Student: The target is a putative Fis-like DNA-binding protein from Gammaproteobacteria.

Target sequence: MSIHNPDPPVDLLPATPLRDHVYETLRIYFHNLGGQAPSNLYDLVQREVEPPLLEIVMQFTRGNQTKAAAILGLNRGTLRKKLRQYGLS

Starting nanobody, numbered sequentially: QVQLAESGGGLVQPGGSLRLSCSASGGIDYFRTMGWYRQAPGKQRELVASIDMGLFADTNYADSVKGRFTISRDNVEKRVYLEMNNLKPEDTAVYYCNAATLRRSYWGQGTQVTVSS

The predicted pose of the binder on its target:
Amino acid sequence: MSIHNPDPPVDLLPATPLRDHVYETLRIYFHNLGGQAPSNLYDLVQREVEPPLLEIVMQFTRGNQTKAAAILGLNRGTLRKKLRQYGLS
Amino acid sequence: QVQLAESGGGLVQPGGSLRLSCSASGGIDYFRTMGWYRQAPGKQRELVASIDMGLFADTNYADSVKGRFTISRDNVEKRVYLEMNNLKPEDTAVYYCNAATLRRSYWGQGTQVTVSS
């Protein structure tokens, strides 16, 4: 059994923690607001995060909503509603 | 299903201004991108301006309209606007609102913009 692993591609780096990406992105967002107060920021951030999460899990399950719901820990009806809402179904 | 409604087209003299507006049944919050395309007689439909519907609202413009047109979104009125300034005869076209999710694309019926003396 070979123990050689190929080196990762040059353009791949160790993953930065998701929490750090979220924090830094929002730091820049507030800086760019120029003193204006945002509204509904929680929903805005949620709408940024949910589509890629749903998409990658749906891709992983090859479109199987039952398996995707189990992986996500969501009710199947809830998943179907979110997929429809985001135009992913 | 999703229906896009455009308004704001019309007849205007060269150098004039118009503001196009687009709304969607069910609102605009869940699209990935929205934008404006135009089609003049005998020409192919071309992108005019687009806006990312996410956190930073990044915009993109055709070279022919940069500095004259501005796309924006209004989160209160749930609309996307195209401010068209310093209009030229070459801008005469039917303008279509476009909204897209990752897998679907939606189009409005179009609004005529005519720039003529």

Tutor: All structures and outcomes here are computed predictions, with no experimental check.

Student: The first variant is Y30L/L102Y/R103F. The binder's Y30 in CDR1 rests on the target's R47, Q85 and Y86. In CDR3, L102 touches target E55 and L88, and R103 forms a salt bridge with E55. Is the predicted effect on affinity positive, negative or null?

Tutor: Negative. The model finds no reliable binding pose. Losing an aromatic ring or a charge pair could each matter, but the three substitutions cannot be separated.

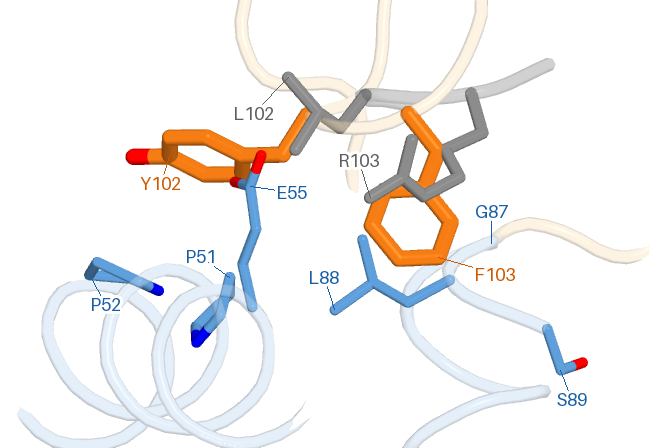
L102Y/R103F near target P51, E55 and L88, with old side chains gray, new ones orange and target residues blue. Each close-up shows one of several predicted models, with close polar atoms joined by dashes; the text goes by what most predictions agree on, which may be fewer bonds.

Student: Y30R/T101M replaces that same tyrosine, plus CDR3's T101, which lies against target Y86 and G87. Does it undermine the modelled binding of the reference, our best design so far?

Tutor: Yes, it does, and the pose becomes uncertain. An arginine beside the target's R47 may be repelled, though the longer methionine could also contribute.

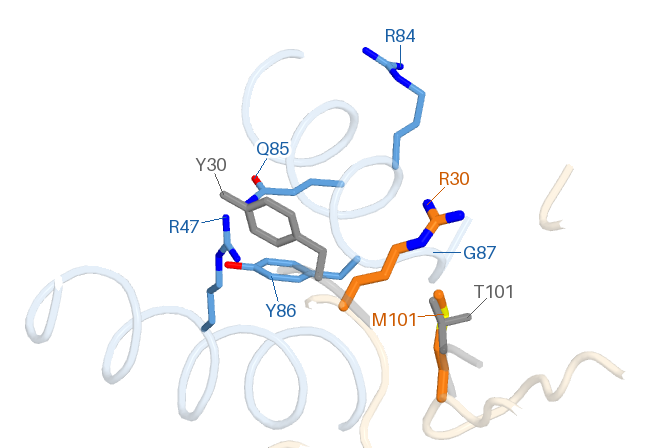
Y30R/T101M near target R47, Y86 and G87.

Student: Y30Q/L102H puts polar side chains at the contacts with target R47, Q85 and Y86, and with E55 and L88. Is it predicted to bind more tightly or more loosely?

Tutor: More loosely, with no dependable placement. Every variant so far removes the ring at binder position 30, which suggests it matters, although it never changes alone.

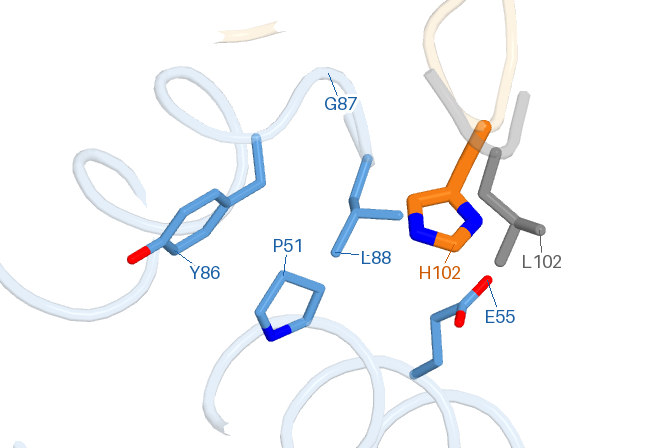
L102H near target E55 and L88.

Student: In R32G/F56Y, the binder's R32 in CDR1 has no lasting target contact, while F56 in CDR2 lies on target T25, I28 and Y29. What is the predicted effect on affinity?

Tutor: Negative, without a trustworthy pose. The added hydroxyl may suit that largely nonpolar patch poorly, or glycine may loosen CDR1.

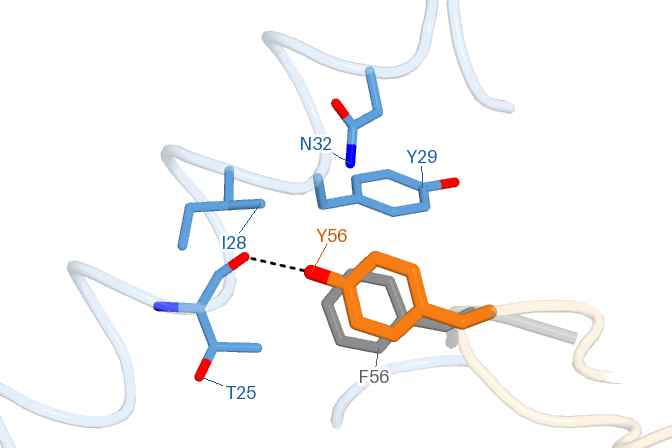
F56Y near target T25, I28 and Y29.

Student: Y30L/G54A/L55V changes Y30 again, along with two CDR2 residues. G54 grazes target E48, and L55 nestles against L26, Y29, L44 and E48, with a backbone hydrogen bond to E48. Does this undermine predicted binding?

Tutor: Yes, and the model cannot settle on a complex. Valine may fall short of leucine's reach, but the ring at position 30 is gone too.

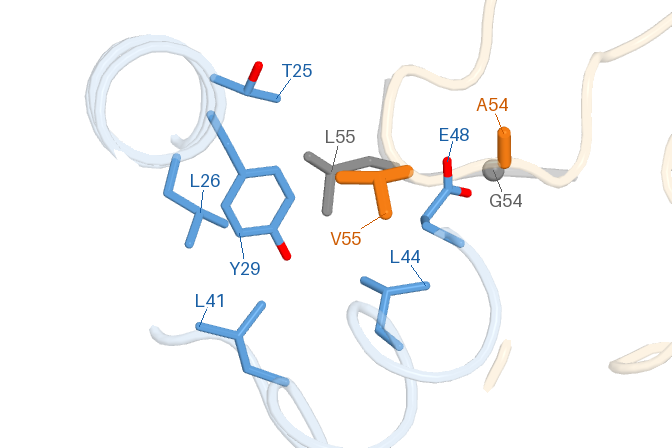
G54A/L55V, laid onto the reference pose, near target L26, Y29, L44 and E48.

Student: Next is D29T/F56L. The binder's D29 in CDR1 touches target R47 and hydrogen-bonds to it through the backbone, and F56 covers T25, I28 and Y29. Is predicted binding tighter or looser?

Tutor: Much tighter, so this becomes the reference. T29 rests on target Q85, and their backbones form a hydrogen bond, while L56 keeps phenylalanine's partners. The binder's I28, L55 and L102 gain contacts with target G87, T25 and P51 respectively, though Y30 leaves Q85 and L102 leaves L88. The smaller leucine may let the binder settle better, but neither substitution can take sole credit.

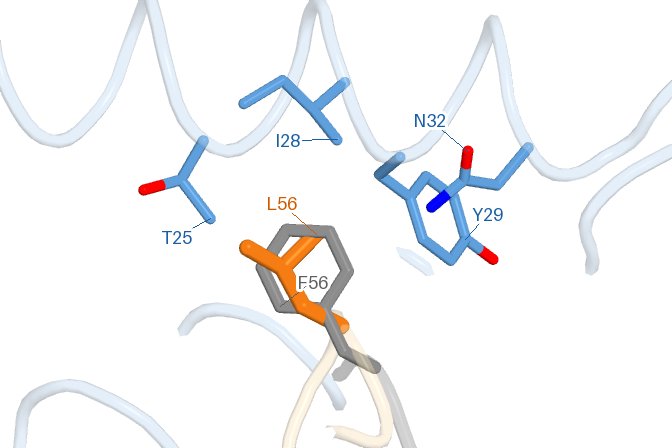
F56L near target T25, I28 and Y29.

Student: T29V/L56Y alters both new residues, the one bonded to target Q85 and the one on T25, I28 and Y29. Which way does predicted affinity move?

Tutor: Sharply down, and no convincing pose remains. Both variants with tyrosine at binder position 56 fare poorly, hinting that the patch disfavors a bulky polar ring. Valine also removes threonine's hydroxyl.

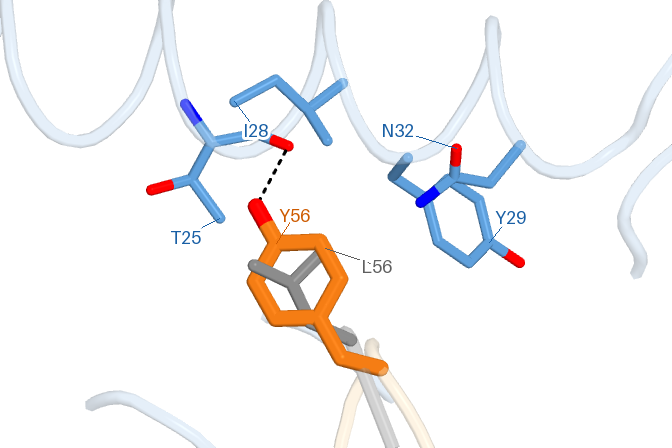
L56Y near target T25, I28 and Y29.

Student: Consider L55N/R103W. Binder L55 now touches target T25, Y29, L44 and E48. R103 pairs with E55, lies against L88 and hydrogen-bonds to L88's backbone. Does this undermine the reference's modelled binding?

Tutor: Yes, severely, leaving the pose unresolved. Asparagine puts a polar group into a mostly greasy site, and tryptophan cannot form a salt bridge. Either could explain it.

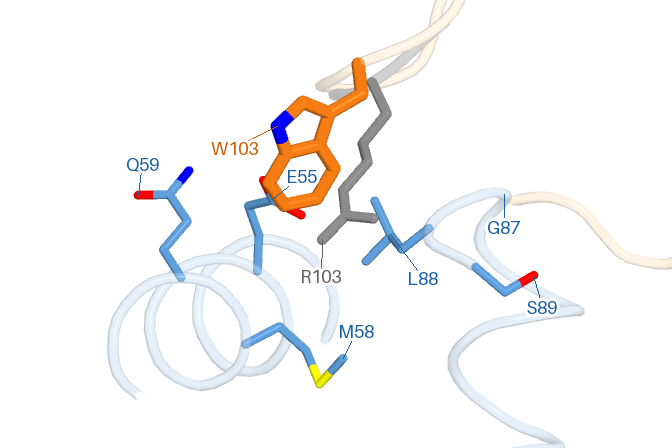
R103W, laid onto the reference pose, near target E55 and L88.

Student: With I28V/R104V, the binder's I28 in CDR1 starts on target G87, and R104 in CDR3 hydrogen-bonds to the backbone of S89. Tighter or looser in the prediction?

Tutor: Much looser. V28 still touches G87, and binder T29 gains a hydrogen bond to Q85's backbone, but V104 only brushes G87 and loses the S89 bond. Weaker contact with the target's tail is a plausible cause.

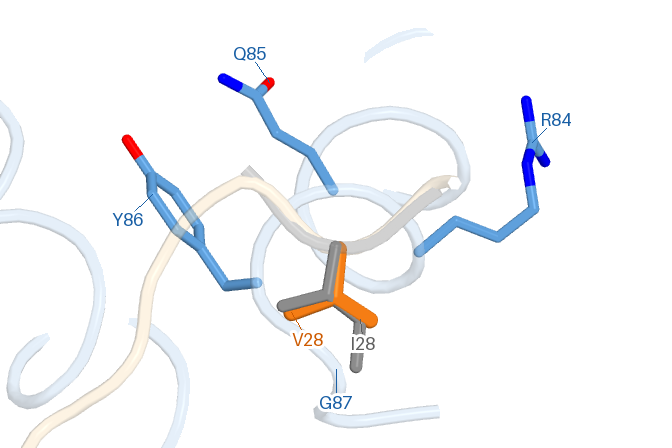
I28V near target Q85, Y86 and G87.

Student: T29E/R103H changes the binder's contact with target Q85 and its salt bridge to E55. Is the computed effect positive, negative or null?

Tutor: Negative. E29 retains the Q85 contacts, and H103 hydrogen-bonds to E55 and touches L88. Binder Y30 regains Q85, L102 trades P51 for L88, and L55 loses T25. Histidine, being mostly neutral, is probably a weaker partner for glutamate than arginine is.

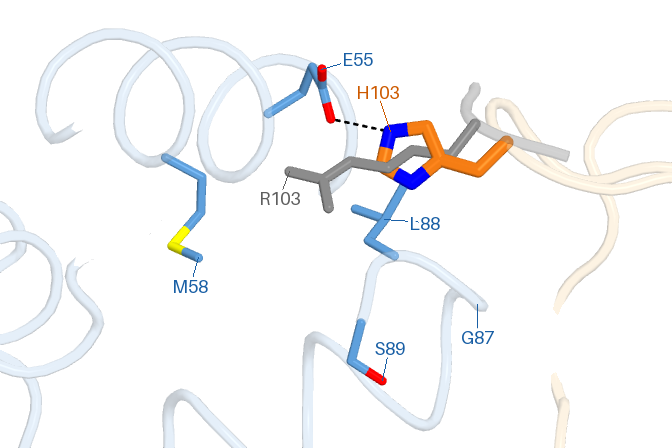
R103H near target E55 and L88.

Student: L55F/R103L enlarges the leucine beside target T25, Y29, L44 and E48, and replaces the arginine on E55 and L88. Does it undermine predicted binding?

Tutor: Yes, badly, and the binder has no reliable position. Phenylalanine may crowd the leucine's site, while L103 offers E55 no charge.

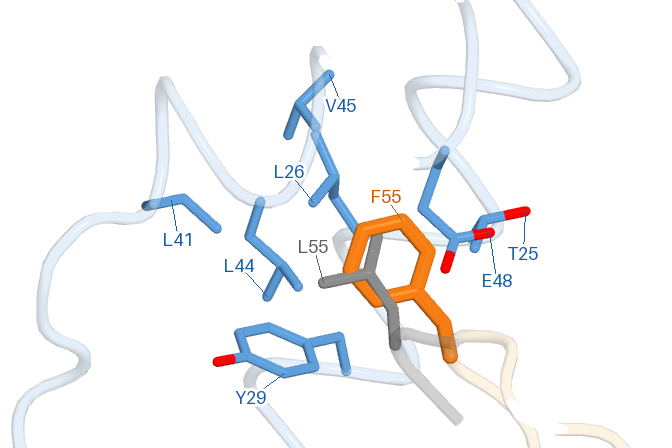
L55F near target T25, Y29, L44 and E48.

Student: For Y30W/L102Y, binder Y30 currently touches target R47 and Y86, and L102 touches P51 and P52. Is the variant expected to bind more tightly or more loosely?

Tutor: More tightly, and it becomes the reference. W30 keeps both partners, adds P51 and hydrogen-bonds to R47's backbone. Y102 spans P51, P52, E55 and L88, although binder R103 loses its bond to L88's backbone. Broad rings probably suit these proline surfaces. L102Y also appears in the first variant, so that loss may come from its companions.

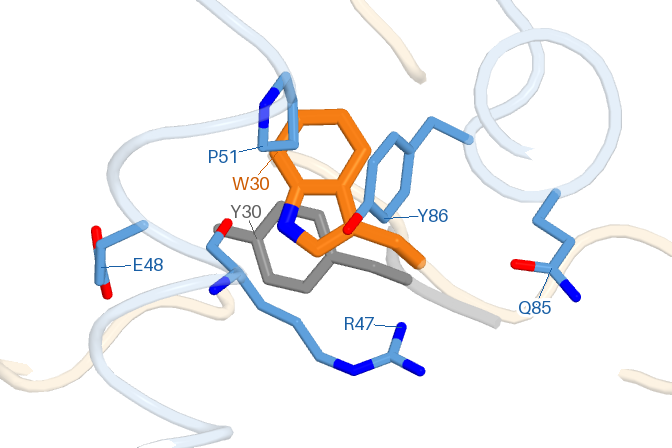
Y30W near target R47, P51 and Y86.

Student: In G27L/Y102T/R103S, CDR1's G27 scarcely reaches target R84 and Q85, Y102 covers the prolines, E55 and L88, and R103 pairs with E55. What happens to predicted affinity?

Tutor: It falls steeply. L27 only skims Q85, T102 touches and hydrogen-bonds to E55, and S103 bonds to G87's backbone. These bonds apparently cannot replace the ring's coverage and the salt bridge.

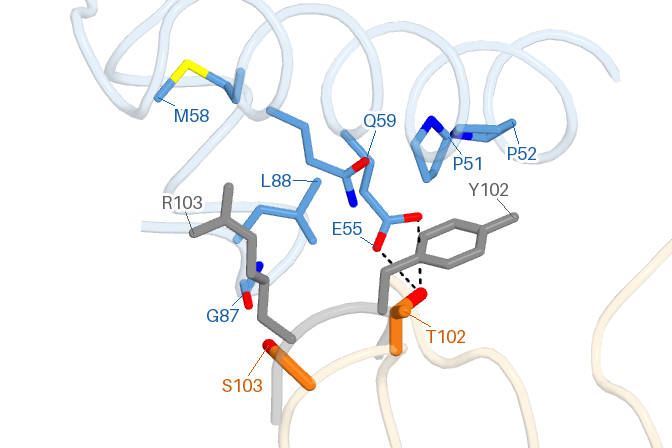
Y102T/R103S near target P51, P52, E55 and L88.

Student: L55F/T101Y adds two rings. Binder L55 sits on target T25, Y29 and E48, while T101 touches G87 and hydrogen-bonds to its backbone. Does this undermine modelled binding?

Tutor: Yes, heavily, with no credible pose. Either ring may be too large. Smaller, polar and larger replacements for L55 all accompany losses, suggesting that leucine's shape matters.

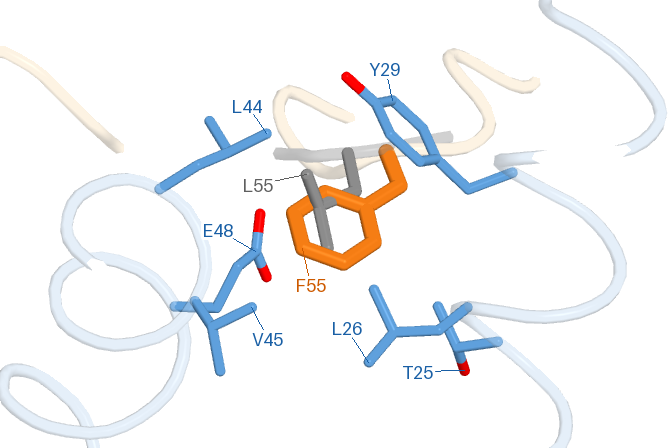
L55F near target T25, Y29 and E48.

Student: G54L/R103S replaces the glycine grazing target E48 and the arginine on E55 and L88. Is computed binding tighter or looser?

Tutor: Far looser. L54 rests on E48, and binder residues 101 to 103 all hydrogen-bond to E55. However, T101 leaves G87 for L88, and Y102 loses P51. The missing salt bridge may let CDR3 shift, though the bulk added at position 54 could contribute.

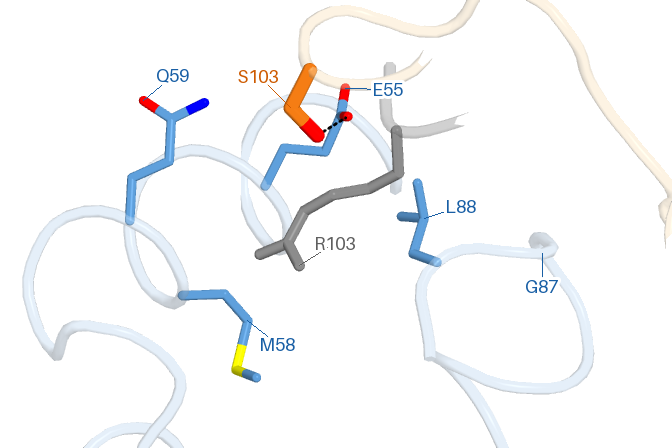
R103S near target E55, G87 and L88.

Student: Now G27F/T29D/R104Y. Binder G27 hardly meets target R84 and Q85, T29 hydrogen-bonds to R47 and to Q85's backbone, and R104 bonds to S89's backbone. What is the predicted effect on affinity?

Tutor: Positive, making this the reference. F27 lies against R84 and Q85. The restored D29 keeps the Q85 bond and engages R47 through a salt bridge and a backbone hydrogen bond. Y104 preserves the S89 bond and adds contact with G87, so arginine's charge seems dispensable there. Any of the three could supply the gain.

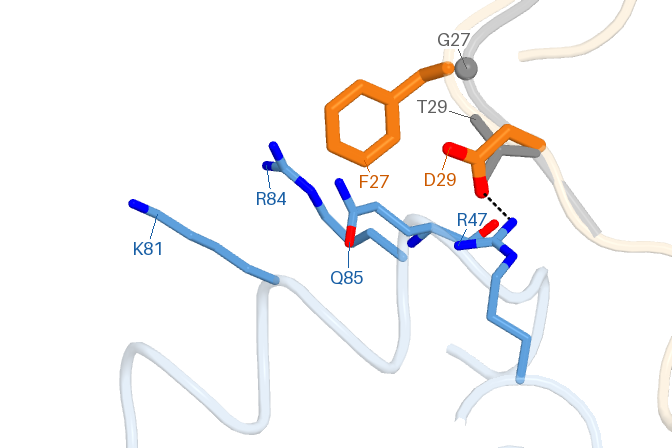
G27F/T29D near target R47, R84 and Q85.

Student: D29L/L56F replaces the aspartate bonded to target R47 and Q85, and the leucine on T25, I28 and Y29. Does it undermine the reference's predicted binding?

Tutor: Yes. L29 keeps the backbone bonds and rests on Q85, but the salt bridge disappears. F56 touches the same residues as leucine, so its contacts explain little. Binder W30 also loses its bond to R47, L55 loses T25, and Y102 loses L88. The lost charge pair and the bulkier ring may both play a part.

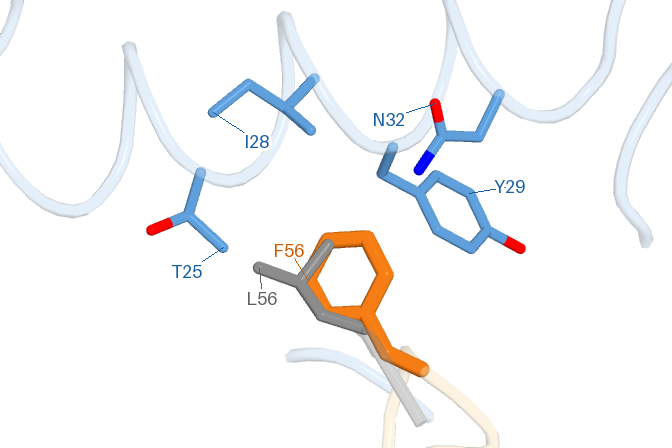
L56F near target T25, I28 and Y29.

Student: Which design is best overall?

Tutor: The one carrying G27F/Y30W/F56L/L102Y/R104Y relative to the start, with position 29 back at aspartate. It is predicted to bind far better than the starting nanobody, and its interface is modelled with confidence.

Final sequence: QVQLAESGGGLVQPGGSLRLSCSASGFIDWFRTMGWYRQAPGKQRELVASIDMGLLADTNYADSVKGRFTISRDNVEKRVYLEMNNLKPEDTAVYYCNAATYRYSYWGQGTQVTVSS

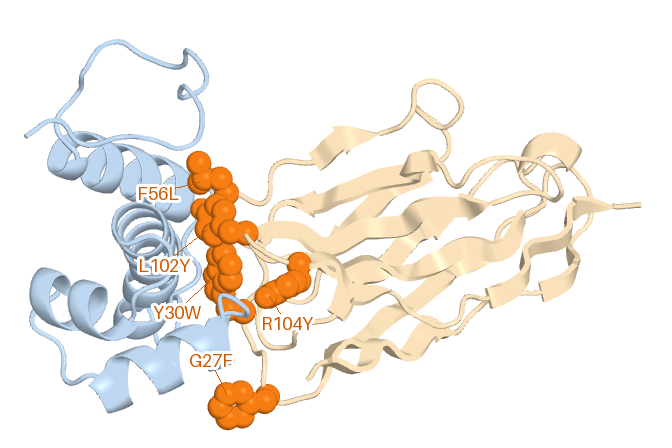
The final complex, with the target pale blue, the binder pale orange and side chains that differ from the start as orange spheres.

Student: What does this target want from a binder?

Tutor: In CDR1, the predictions favor a large aromatic at position 30 against target R47, P51 and Y86, and phenylalanine at 27 over R84 and Q85. Position 29 holds Q85 through its backbone. Threonine works there, while aspartate can also pair with R47.

In CDR2, they favor leucines at 55 and 56 against the target's helical surface of T25, I28, Y29 and E48, with glycine kept at 54.

In CDR3, they favor tyrosine at 102 across target P51 and P52, and arginine at 103 for E55. Threonine at 101 and tyrosine at 104 hydrogen-bond to the backbone of the target's tail.

They argue against replacing the binder's L55 or R103, removing the ring at 30, enlarging 101, or placing tyrosine at 56. Since the substitutions always come in groups, each preference is an inference, best supported where it recurs across variants.